# Side-chain swaps in an antibody Fv against aldoketomutase

Target, aldoketomutase from the Terrabacteria group: MSFKMIHENYNVSDLDKSIKFYNDALDLHEVRRKTTDDFIIAYLSNDSSDFELELTWLKEHPQAYDLGECEFHLAFKADDYKAAHKKHEEMGCICFENPEMGIYFIEDPDGYWLEILP

Starting Fv, numbered sequentially along each chain: VH: QVQLQESGPELVKPGASVKISCKASGYFSVNNGISWVKQSNGKSLEWIGIIKLSNGETNYNQKFKGKATLTVDQASSTAYMQLNSLTSEDSAVYYCVRGHVKSSVNIYWGQGTTLTVSS VL: DIVLTQSPSSIYASLGERVTLTCKASQDISDNLNWFQQKPGKSPKTLIYRASILRDGVPSRFSGGGSGQDYSLTISSLEFEDIGIYYCLQLSNMRMTFGGGTRLEIK

The predicted pose of the binder on its target:
Amino acid sequence: MSFKMIHENYNVSDLDKSIKFYNDALDLHEVRRKTTDDFIIAYLSNDSSDFELELTWLKEHPQAYDLGECEFHLAFKADDYKAAHKKHEEMGCICFENPEMGIYFIEDPDGYWLEILP
Amino acid sequence: QVQLQESGPELVKPGASVKISCKASGYFSVNNGISWVKQSNGKSLEWIGIIKLSNGETNYNQKFKGKATLTVDQASSTAYMQLNSLTSEDSAVYYCVRGHVKSSVNIYWGQGTTLTVSS
Amino acid sequence: DIVLTQSPSSIYASLGERVTLTCKASQDISDNLNWFQQKPGKSPKTLIYRASILRDGVPSRFSGGGSGQDYSLTISSLEFEDIGIYYCLQLSNMRMTFGGGTRLEIK
Repeated sequence: MSFKMIHENYNVSDLDKSIKFYNDALDLHEVRRKTTDDFIIAYLSNDSSDFELELTWLKEHPQAYDLGECEFHLAFKADDYKAAHKKHEEMGCICFENPEMGIYFIEDPDGYWLEILP
Repeated sequence: QVQLQESGPELVKPGASVKISCKASGYFSVNNGISWVKQSNGKSLEWIGIIKLSNGETNYNQKFKGKATLTVDQASSTAYMQLNSLTSEDSAVYYCVRGHVKSSVNIYWGQGTTLTVSS
Repeated sequence: DIVLTQSPSSIYASLGERVTLTCKASQDISDNLNWFQQKPGKSPKTLIYRASILRDGVPSRFSGGGSGQDYSLTISSLEFEDIGIYYCLQLSNMRMTFGGGTRLEIK
């Protein structure tokens, strides 16, 4: 018996802004969506993986989320790390650098951390 | 790309008020804010305060409480600083500065707004 | 409040010379330090963030170092265009503080 990791969910305050961010920064695009009167879930992915990032918008929670200590992140491997870093620096989304490990983090519109590795 | 555009230079009389704008473009998260910095005589720098673009939360240098009021228009991504009861000591260049409110990353400077207070 | 103390207040150096400025923080700031340059008559320009990372487009002759409370900016070979005032800056807990600046002039 085995288990497969299939998605991670982030609740977001502005769904269109978040979808644009993930498209611009990480080349993710919406592959499917679930819409109800009370919420919308957008599922993002790219050609590199079956794994999906879920973005959940709740009608009753229009304000920003308190992420606590934010001691979690989602990691992405960049095929051209140097070009990725330049892009993310120009976007202004870099939130942390770890030069000893040769990695950095970007922050999405709601403050979720995304790790970029070579 | 992150860009900050401040309003143009101001020449005002003592006792008046002025409102300086800083239009931000490019990407912003809930953790990004606009700081305002006063530069006197081309070198002396003083931090006035910071405002979060996402919710208008502020923190002021105690020296500037009552002198400066920071506001934001979220729809236009524009930060404002109002300076009250102007004197010649308020003549300076004022910069808006974009950055992360929790750490010293992504610091970007506006072009500056020259304020001259003269009778 | 985090106090940043820069030294020296002025440097008068020759073209091609190696120049080092320092910035001391009143407490450990864990590399949370920026360096920026202001050329005469111009707006400030960020050179270095996270103590050691050059902003894209900044010449490689600039470098940053240090950790904890003690940080430095080095210009490996001074050029005429490097004239100006150099400042360190930190921002944390919605509060920004600056060093007093180091004025760099060329002989």

All structures and outcomes described here were computed rather than measured.

## Step 1: heavy V30F and N31F

Relative to the starting design, heavy V30F with N31F greatly weakened the predicted association. Heavy Val30 had rested against target Asp110 and shared a backbone hydrogen bond with Pro109, while heavy Asn31 had hydrogen-bonded to target Glu107. The variant could not be placed reliably, so its contacts were unknown. Two bulky rings may have been too much for this stretch of CDR-H1.

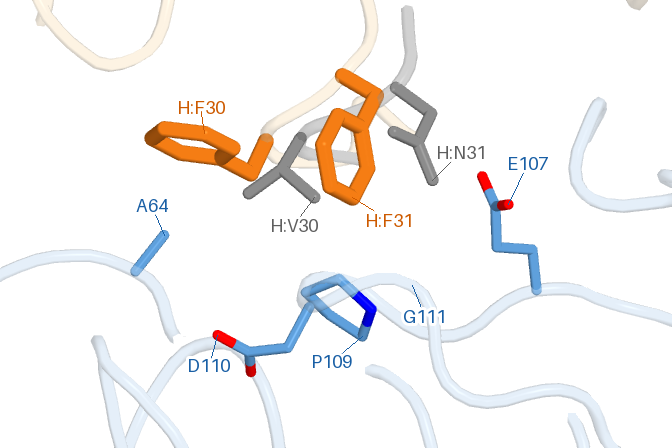
Heavy V30F and N31F, with old side chains gray, new ones orange, and target residues including Glu107, Pro109 and Asp110 blue. Each close-up shows one of several predicted models, with close polar atoms joined by dashes; only those that persist from model to model count as bonds in the text.

## Step 2: heavy S29R and H100K

Heavy S29R with H100K was flagged for a large loss of predicted affinity. Both original residues had hydrogen-bonded to target Glu107, and heavy Ser29 had also touched target Pro109. No dependable pose emerged. Although positive charges might seem to suit a glutamate, these long side chains probably could not reproduce the compact arrangement around it.

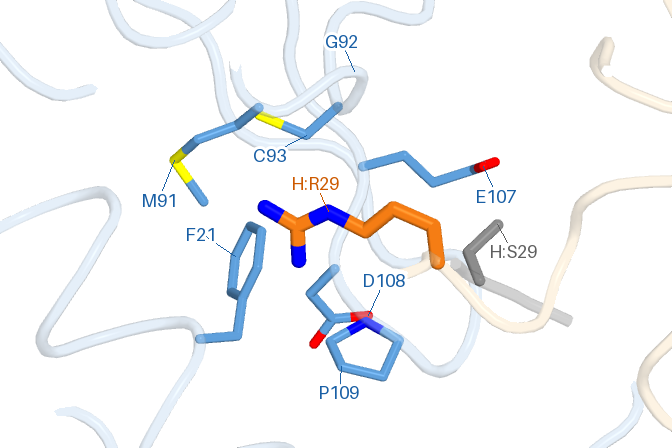
Heavy S29R, laid onto the earlier pose, near target Glu107, Asp108 and Pro109.

## Step 3: light I53V and D56G

The computed verdict on light I53V with D56G was stabilizing, and this variant became the running best. Light Val53 lay against target Glu97, as isoleucine had. Light Gly56 gave up contact with target Lys86 but kept the backbone hydrogen bond to Glu89, and the swap removed a negative charge beside target Glu89 and Glu90. Reduced repulsion was a plausible explanation, although this step did not separate the swaps.

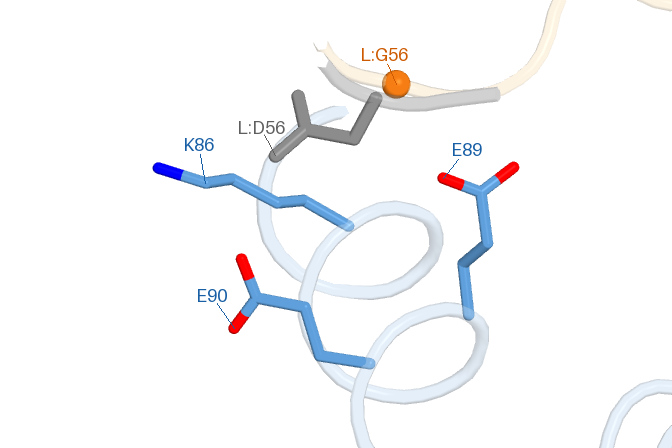
Light D56G beside target Lys86, Glu89 and Glu90.

## Step 4: light R50A

In the presence of light R50A, modelled binding appeared enhanced, and the swap was carried forward. Light Arg50 had contacted target Phe96 and Glu97 and hydrogen-bonded to the Glu97 backbone. Alanine kept only the packing against Glu97. These contacts did not explain the gain, though holding a long, charged side chain there may have cost more than it returned.

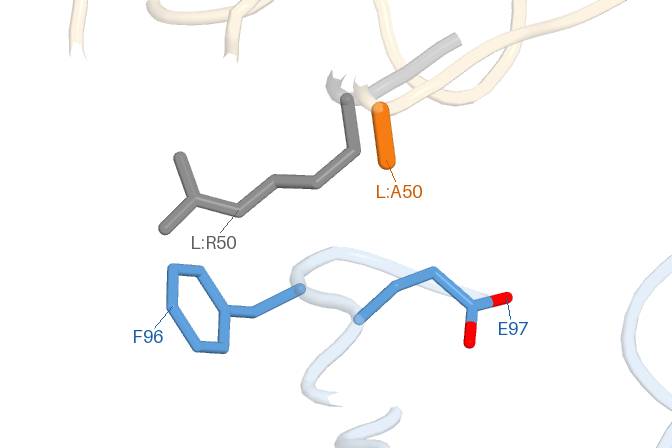
Light R50A beside target Phe96 and Glu97.

## Step 5: heavy N32S

Relative to the running best, heavy N32S left the predicted association essentially unaltered and was not kept. Neither side chain made a lasting target contact. Elsewhere, heavy Arg98 lost its hydrogen bond to the backbone of target Gly92, which suggested that this bond mattered little.

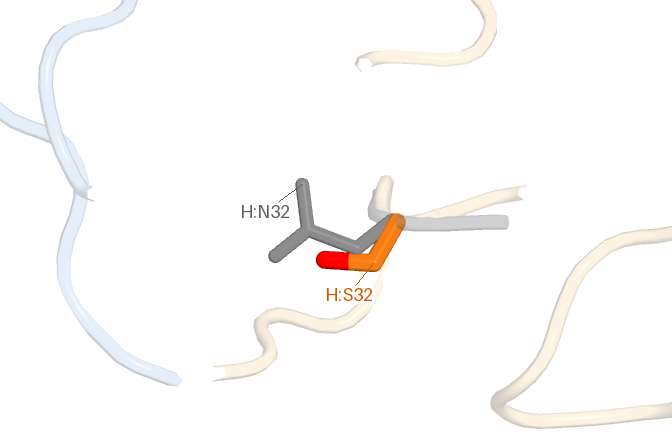
Heavy N32S, with no target residue close enough to draw.

## Step 6: heavy N55D and Y108I

Heavy N55D with Y108I registered a predicted affinity gain, and both swaps joined the running best. Heavy position 55 had no persistent contact before or after. Heavy Tyr108 had hydrogen-bonded to the backbone of target Glu89, whereas isoleucine found no regular partner. The contacts left the improvement unexplained, and neither swap could be credited alone.

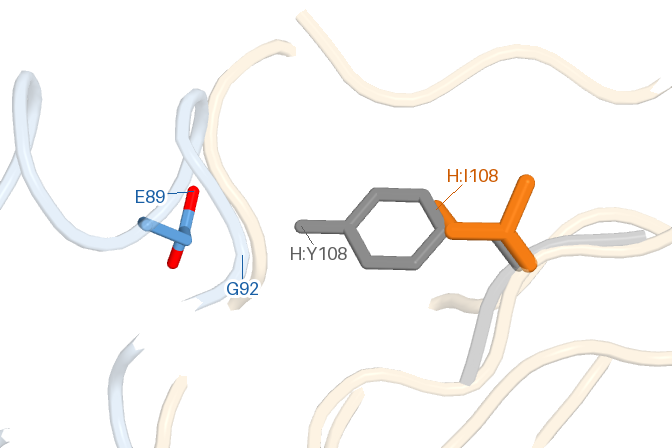
Heavy Y108I near target Glu89 and Gly92.

## Step 7: heavy R98H and S103W

Heavy R98H with S103W was computed to destabilize binding and was discarded. In CDR-H3, His98 lost arginine's bond to target Gly92. Heavy Ser103 had only grazed target Cys95, while tryptophan bonded to its backbone and leaned on target Trp113. Since the Gly92 bond had seemed dispensable in step 5, the cost perhaps lay in how the loop accommodated the new rings.

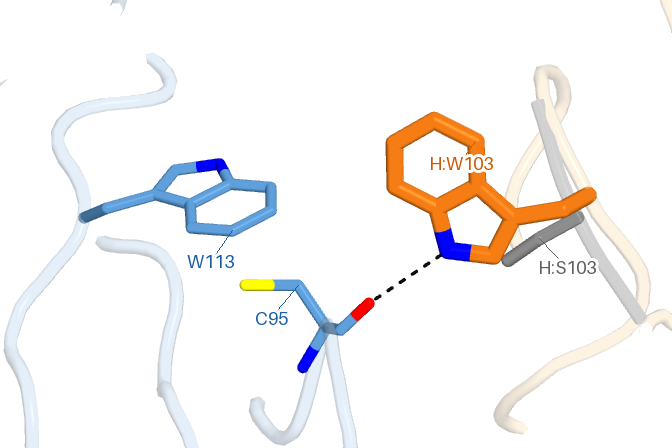
Heavy S103W with target Cys95 and Trp113.

## Step 8: heavy F28E and light R55K

With heavy F28E and light R55K present, predicted binding appeared diminished, and neither was kept. Heavy Glu28 retained the backbone hydrogen bond to target Lys17 but gained no salt bridge. Light Lys55 only brushed target Glu89, against which arginine had packed, and heavy Arg98 again lost its bond. Looser packing at Glu89 may have contributed.

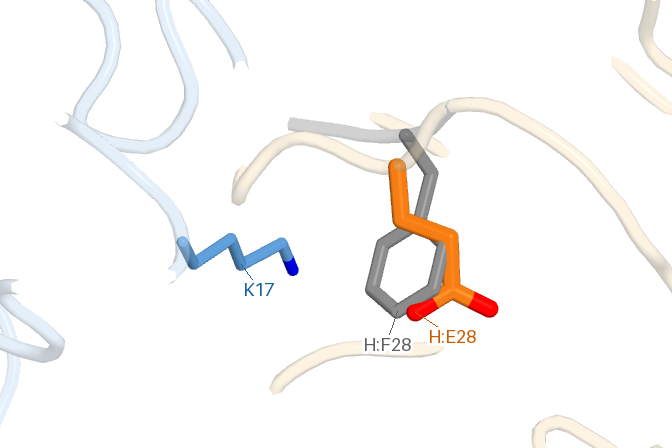
Heavy F28E beside target Lys17.

## Step 9: heavy N32S

Compared with the running best, which now included the step 6 swaps, heavy N32S made little difference to the modelled association and was set aside. As before, the position did not engage the target, and the bond from heavy Arg98 to target Gly92 disappeared without evident cost.

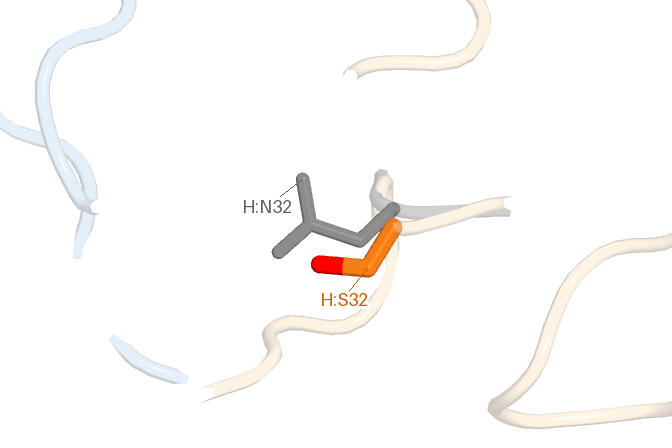
Heavy N32S, with no target residue within drawing range.

## Step 10: light G56D

Light G56D was flagged as roughly neutral for predicted affinity, so glycine stayed. Aspartate kept the backbone bond to target Glu89 and regained contact with Lys86. Its charge now lay close to target Glu90 alone. Any penalty for aspartate therefore seemed small or dependent on its surroundings, a caution against crediting step 3 to glycine.

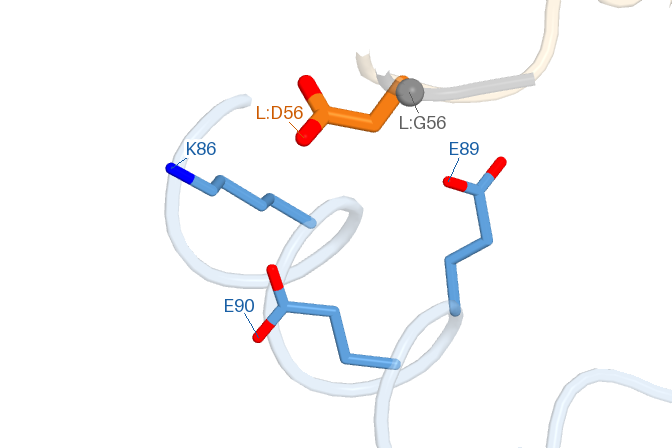
Light G56D beside target Lys86, Glu89 and Glu90.

## Step 11: heavy Y27F and light Y49K

The computed verdict on heavy Y27F with light Y49K was destabilizing, and the pair was dropped. Heavy Tyr27 had nestled among target Phe21, Met91, Cys93 and Pro109 while hydrogen-bonding to the backbones of Glu107 and Asp108. Phenylalanine kept much of the packing but, lacking the hydroxyl, lost those bonds.

Light Lys49 replaced tyrosine's hydrogen bonds to target Glu89 and Glu97 with salt bridges. Either swap could have caused the loss, which new packing by heavy Arg98, heavy Val105 and light Val53 did not offset.

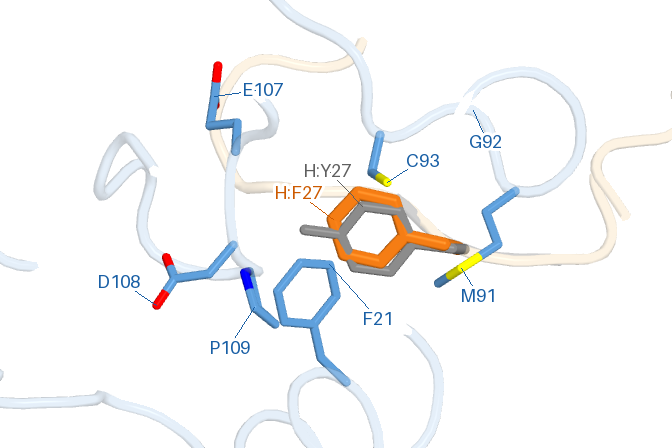
Heavy Y27F among target Phe21, Met91, Cys93, Glu107, Asp108 and Pro109.

## Step 12: heavy Y27W and light R55H

In the presence of heavy Y27W and light R55H, modelled binding appeared reduced, so the running best stood. Light His55 still lay against target Glu89, but heavy Trp27 lost tyrosine's hydrogen bonds and touched only target Phe21. The larger ring probably fitted the site poorly.

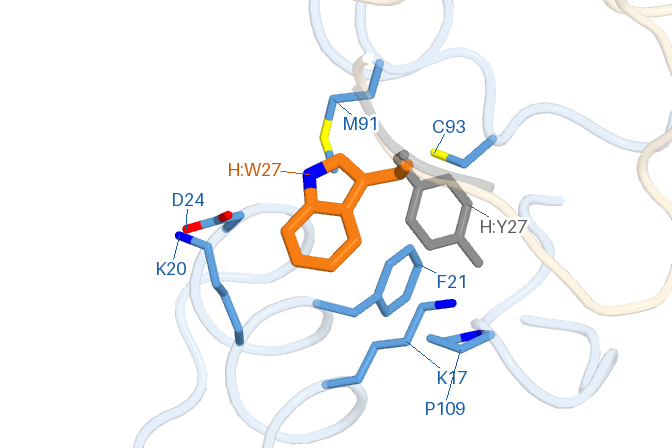
Heavy Y27W near target Phe21, Met91, Cys93 and Pro109.

## Step 13: heavy Y27L and S103D

Relative to the running best, heavy Y27L with S103D sharply weakened the predicted association and was rejected. Heavy Leu27 lay against target helix residues Lys17, Lys20 and Phe21, without tyrosine's hydrogen bonds. Heavy Asp103, like serine, scarcely reached target Cys95, and heavy Val105 gained contact with target Ile94. Losing the tyrosine was the likelier cause, although the new charge could have contributed.

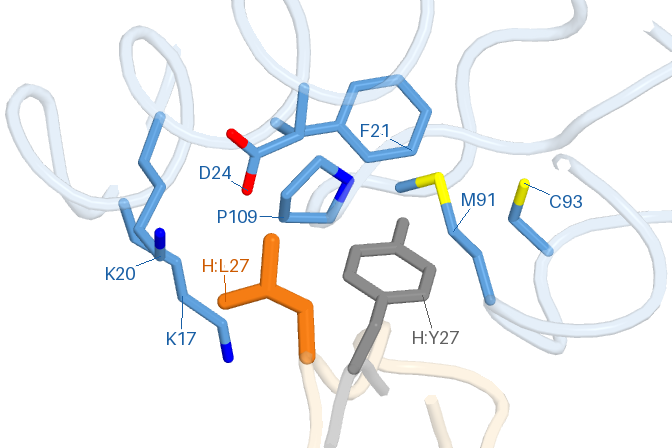
Heavy Y27L near target Lys17, Lys20 and Phe21.

## Step 14: light Y49F

Light Y49F registered a predicted affinity loss and was not kept. The ring still rested on target Glu89 and Glu97 but no longer hydrogen-bonded to either. This swap isolated the hydroxyl, implying that donating a hydrogen bond to these acidic residues mattered beyond packing.

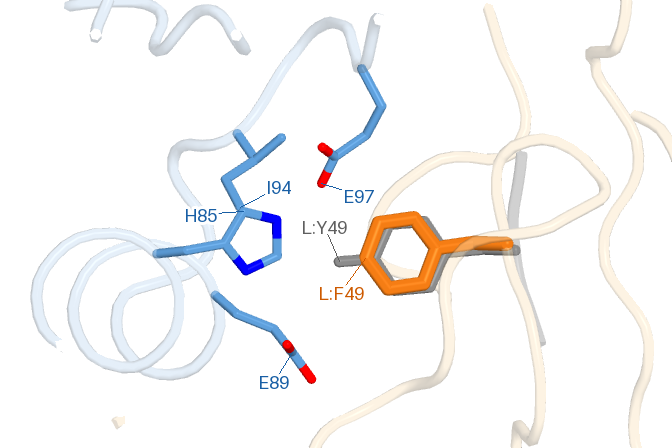
Light Y49F with target His85, Glu89, Ile94 and Glu97.

## Step 15: heavy V30N and N106S

Heavy V30N with N106S was computed to be about neutral for binding and was not adopted. Heavy Asn30 preserved valine's backbone bond to target Pro109 and its contact with Asp110. Heavy Ser106 kept the bond to the backbone of target Ile94 but let go of Gly92, against which heavy Arg98 now packed. Enough of the original arrangement apparently survived.

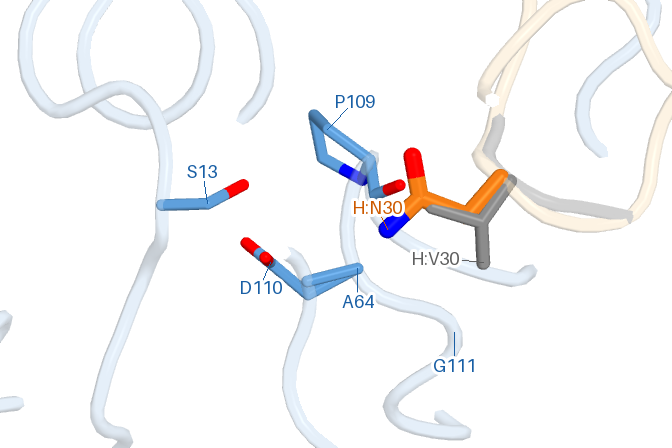
Heavy V30N near target Pro109, Asp110 and Gly111.

## Step 16: heavy N31D and light G56R

With heavy N31D and light G56R present, predicted binding appeared greatly diminished, and both were discarded. Heavy Asp31 lost asparagine's hydrogen bond to target Glu107 and set a like charge beside it. Light Arg56 kept the backbone bond to target Glu89 and added contacts with Lys86 and Glu90. Repulsion at Glu107 was the more plausible cause, though it was not isolated.

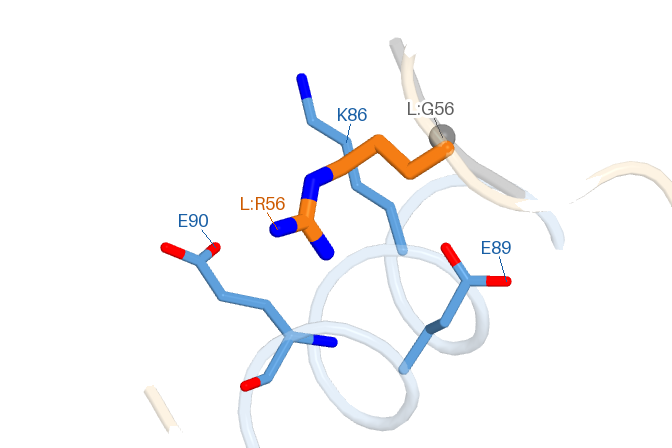
Light G56R beside target Lys86, Glu89 and Glu90.

## The final design

The overall best came from step 6 and carried heavy N55D and Y108I with light R50A, I53V and D56G. Its interface was confidently modelled, and its predicted binding was far better than that of the starting design.

Final sequences: VH: QVQLQESGPELVKPGASVKISCKASGYFSVNNGISWVKQSNGKSLEWIGIIKLSDGETNYNQKFKGKATLTVDQASSTAYMQLNSLTSEDSAVYYCVRGHVKSSVNIIWGQGTTLTVSS VL: DIVLTQSPSSIYASLGERVTLTCKASQDISDNLNWFQQKPGKSPKTLIYAASVLRGGVPSRFSGGGSGQDYSLTISSLEFEDIGIYYCLQLSNMRMTFGGGTRLEIK

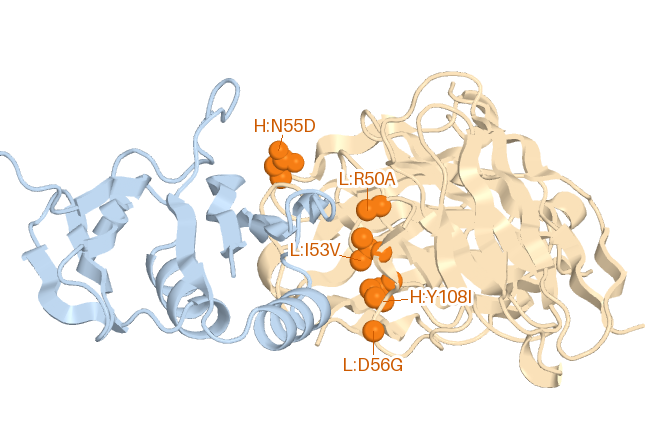
The final complex, with the target pale blue, the binder pale orange and the changed side chains as orange spheres.

## What the target wanted from a binder

On the heavy chain, the predictions favored Tyr27, whose ring and hydroxyl served a hydrophobic patch and the target backbone together. They also favored the compact hydrogen-bonding residues Ser29, Asn31 and His100 around target Glu107. Heavy positions 30 and 106 tolerated modest replacements that kept their bonds to the target backbone. All of this evidence came from paired swaps.

On the light chain, the predictions favored Tyr49 with its hydroxyl at target Glu89 and Glu97, and alanine over arginine at position 50, each supported by a single swap. Light Val53 with Gly56, and heavy Asp55 with Ile108, were favored as pairs.

The likely things to avoid were replacing either tyrosine, crowding heavy positions 29 to 31 with large side chains, and placing an acid beside target Glu107. Extra contacts or salt bridges did not by themselves ensure better predicted binding.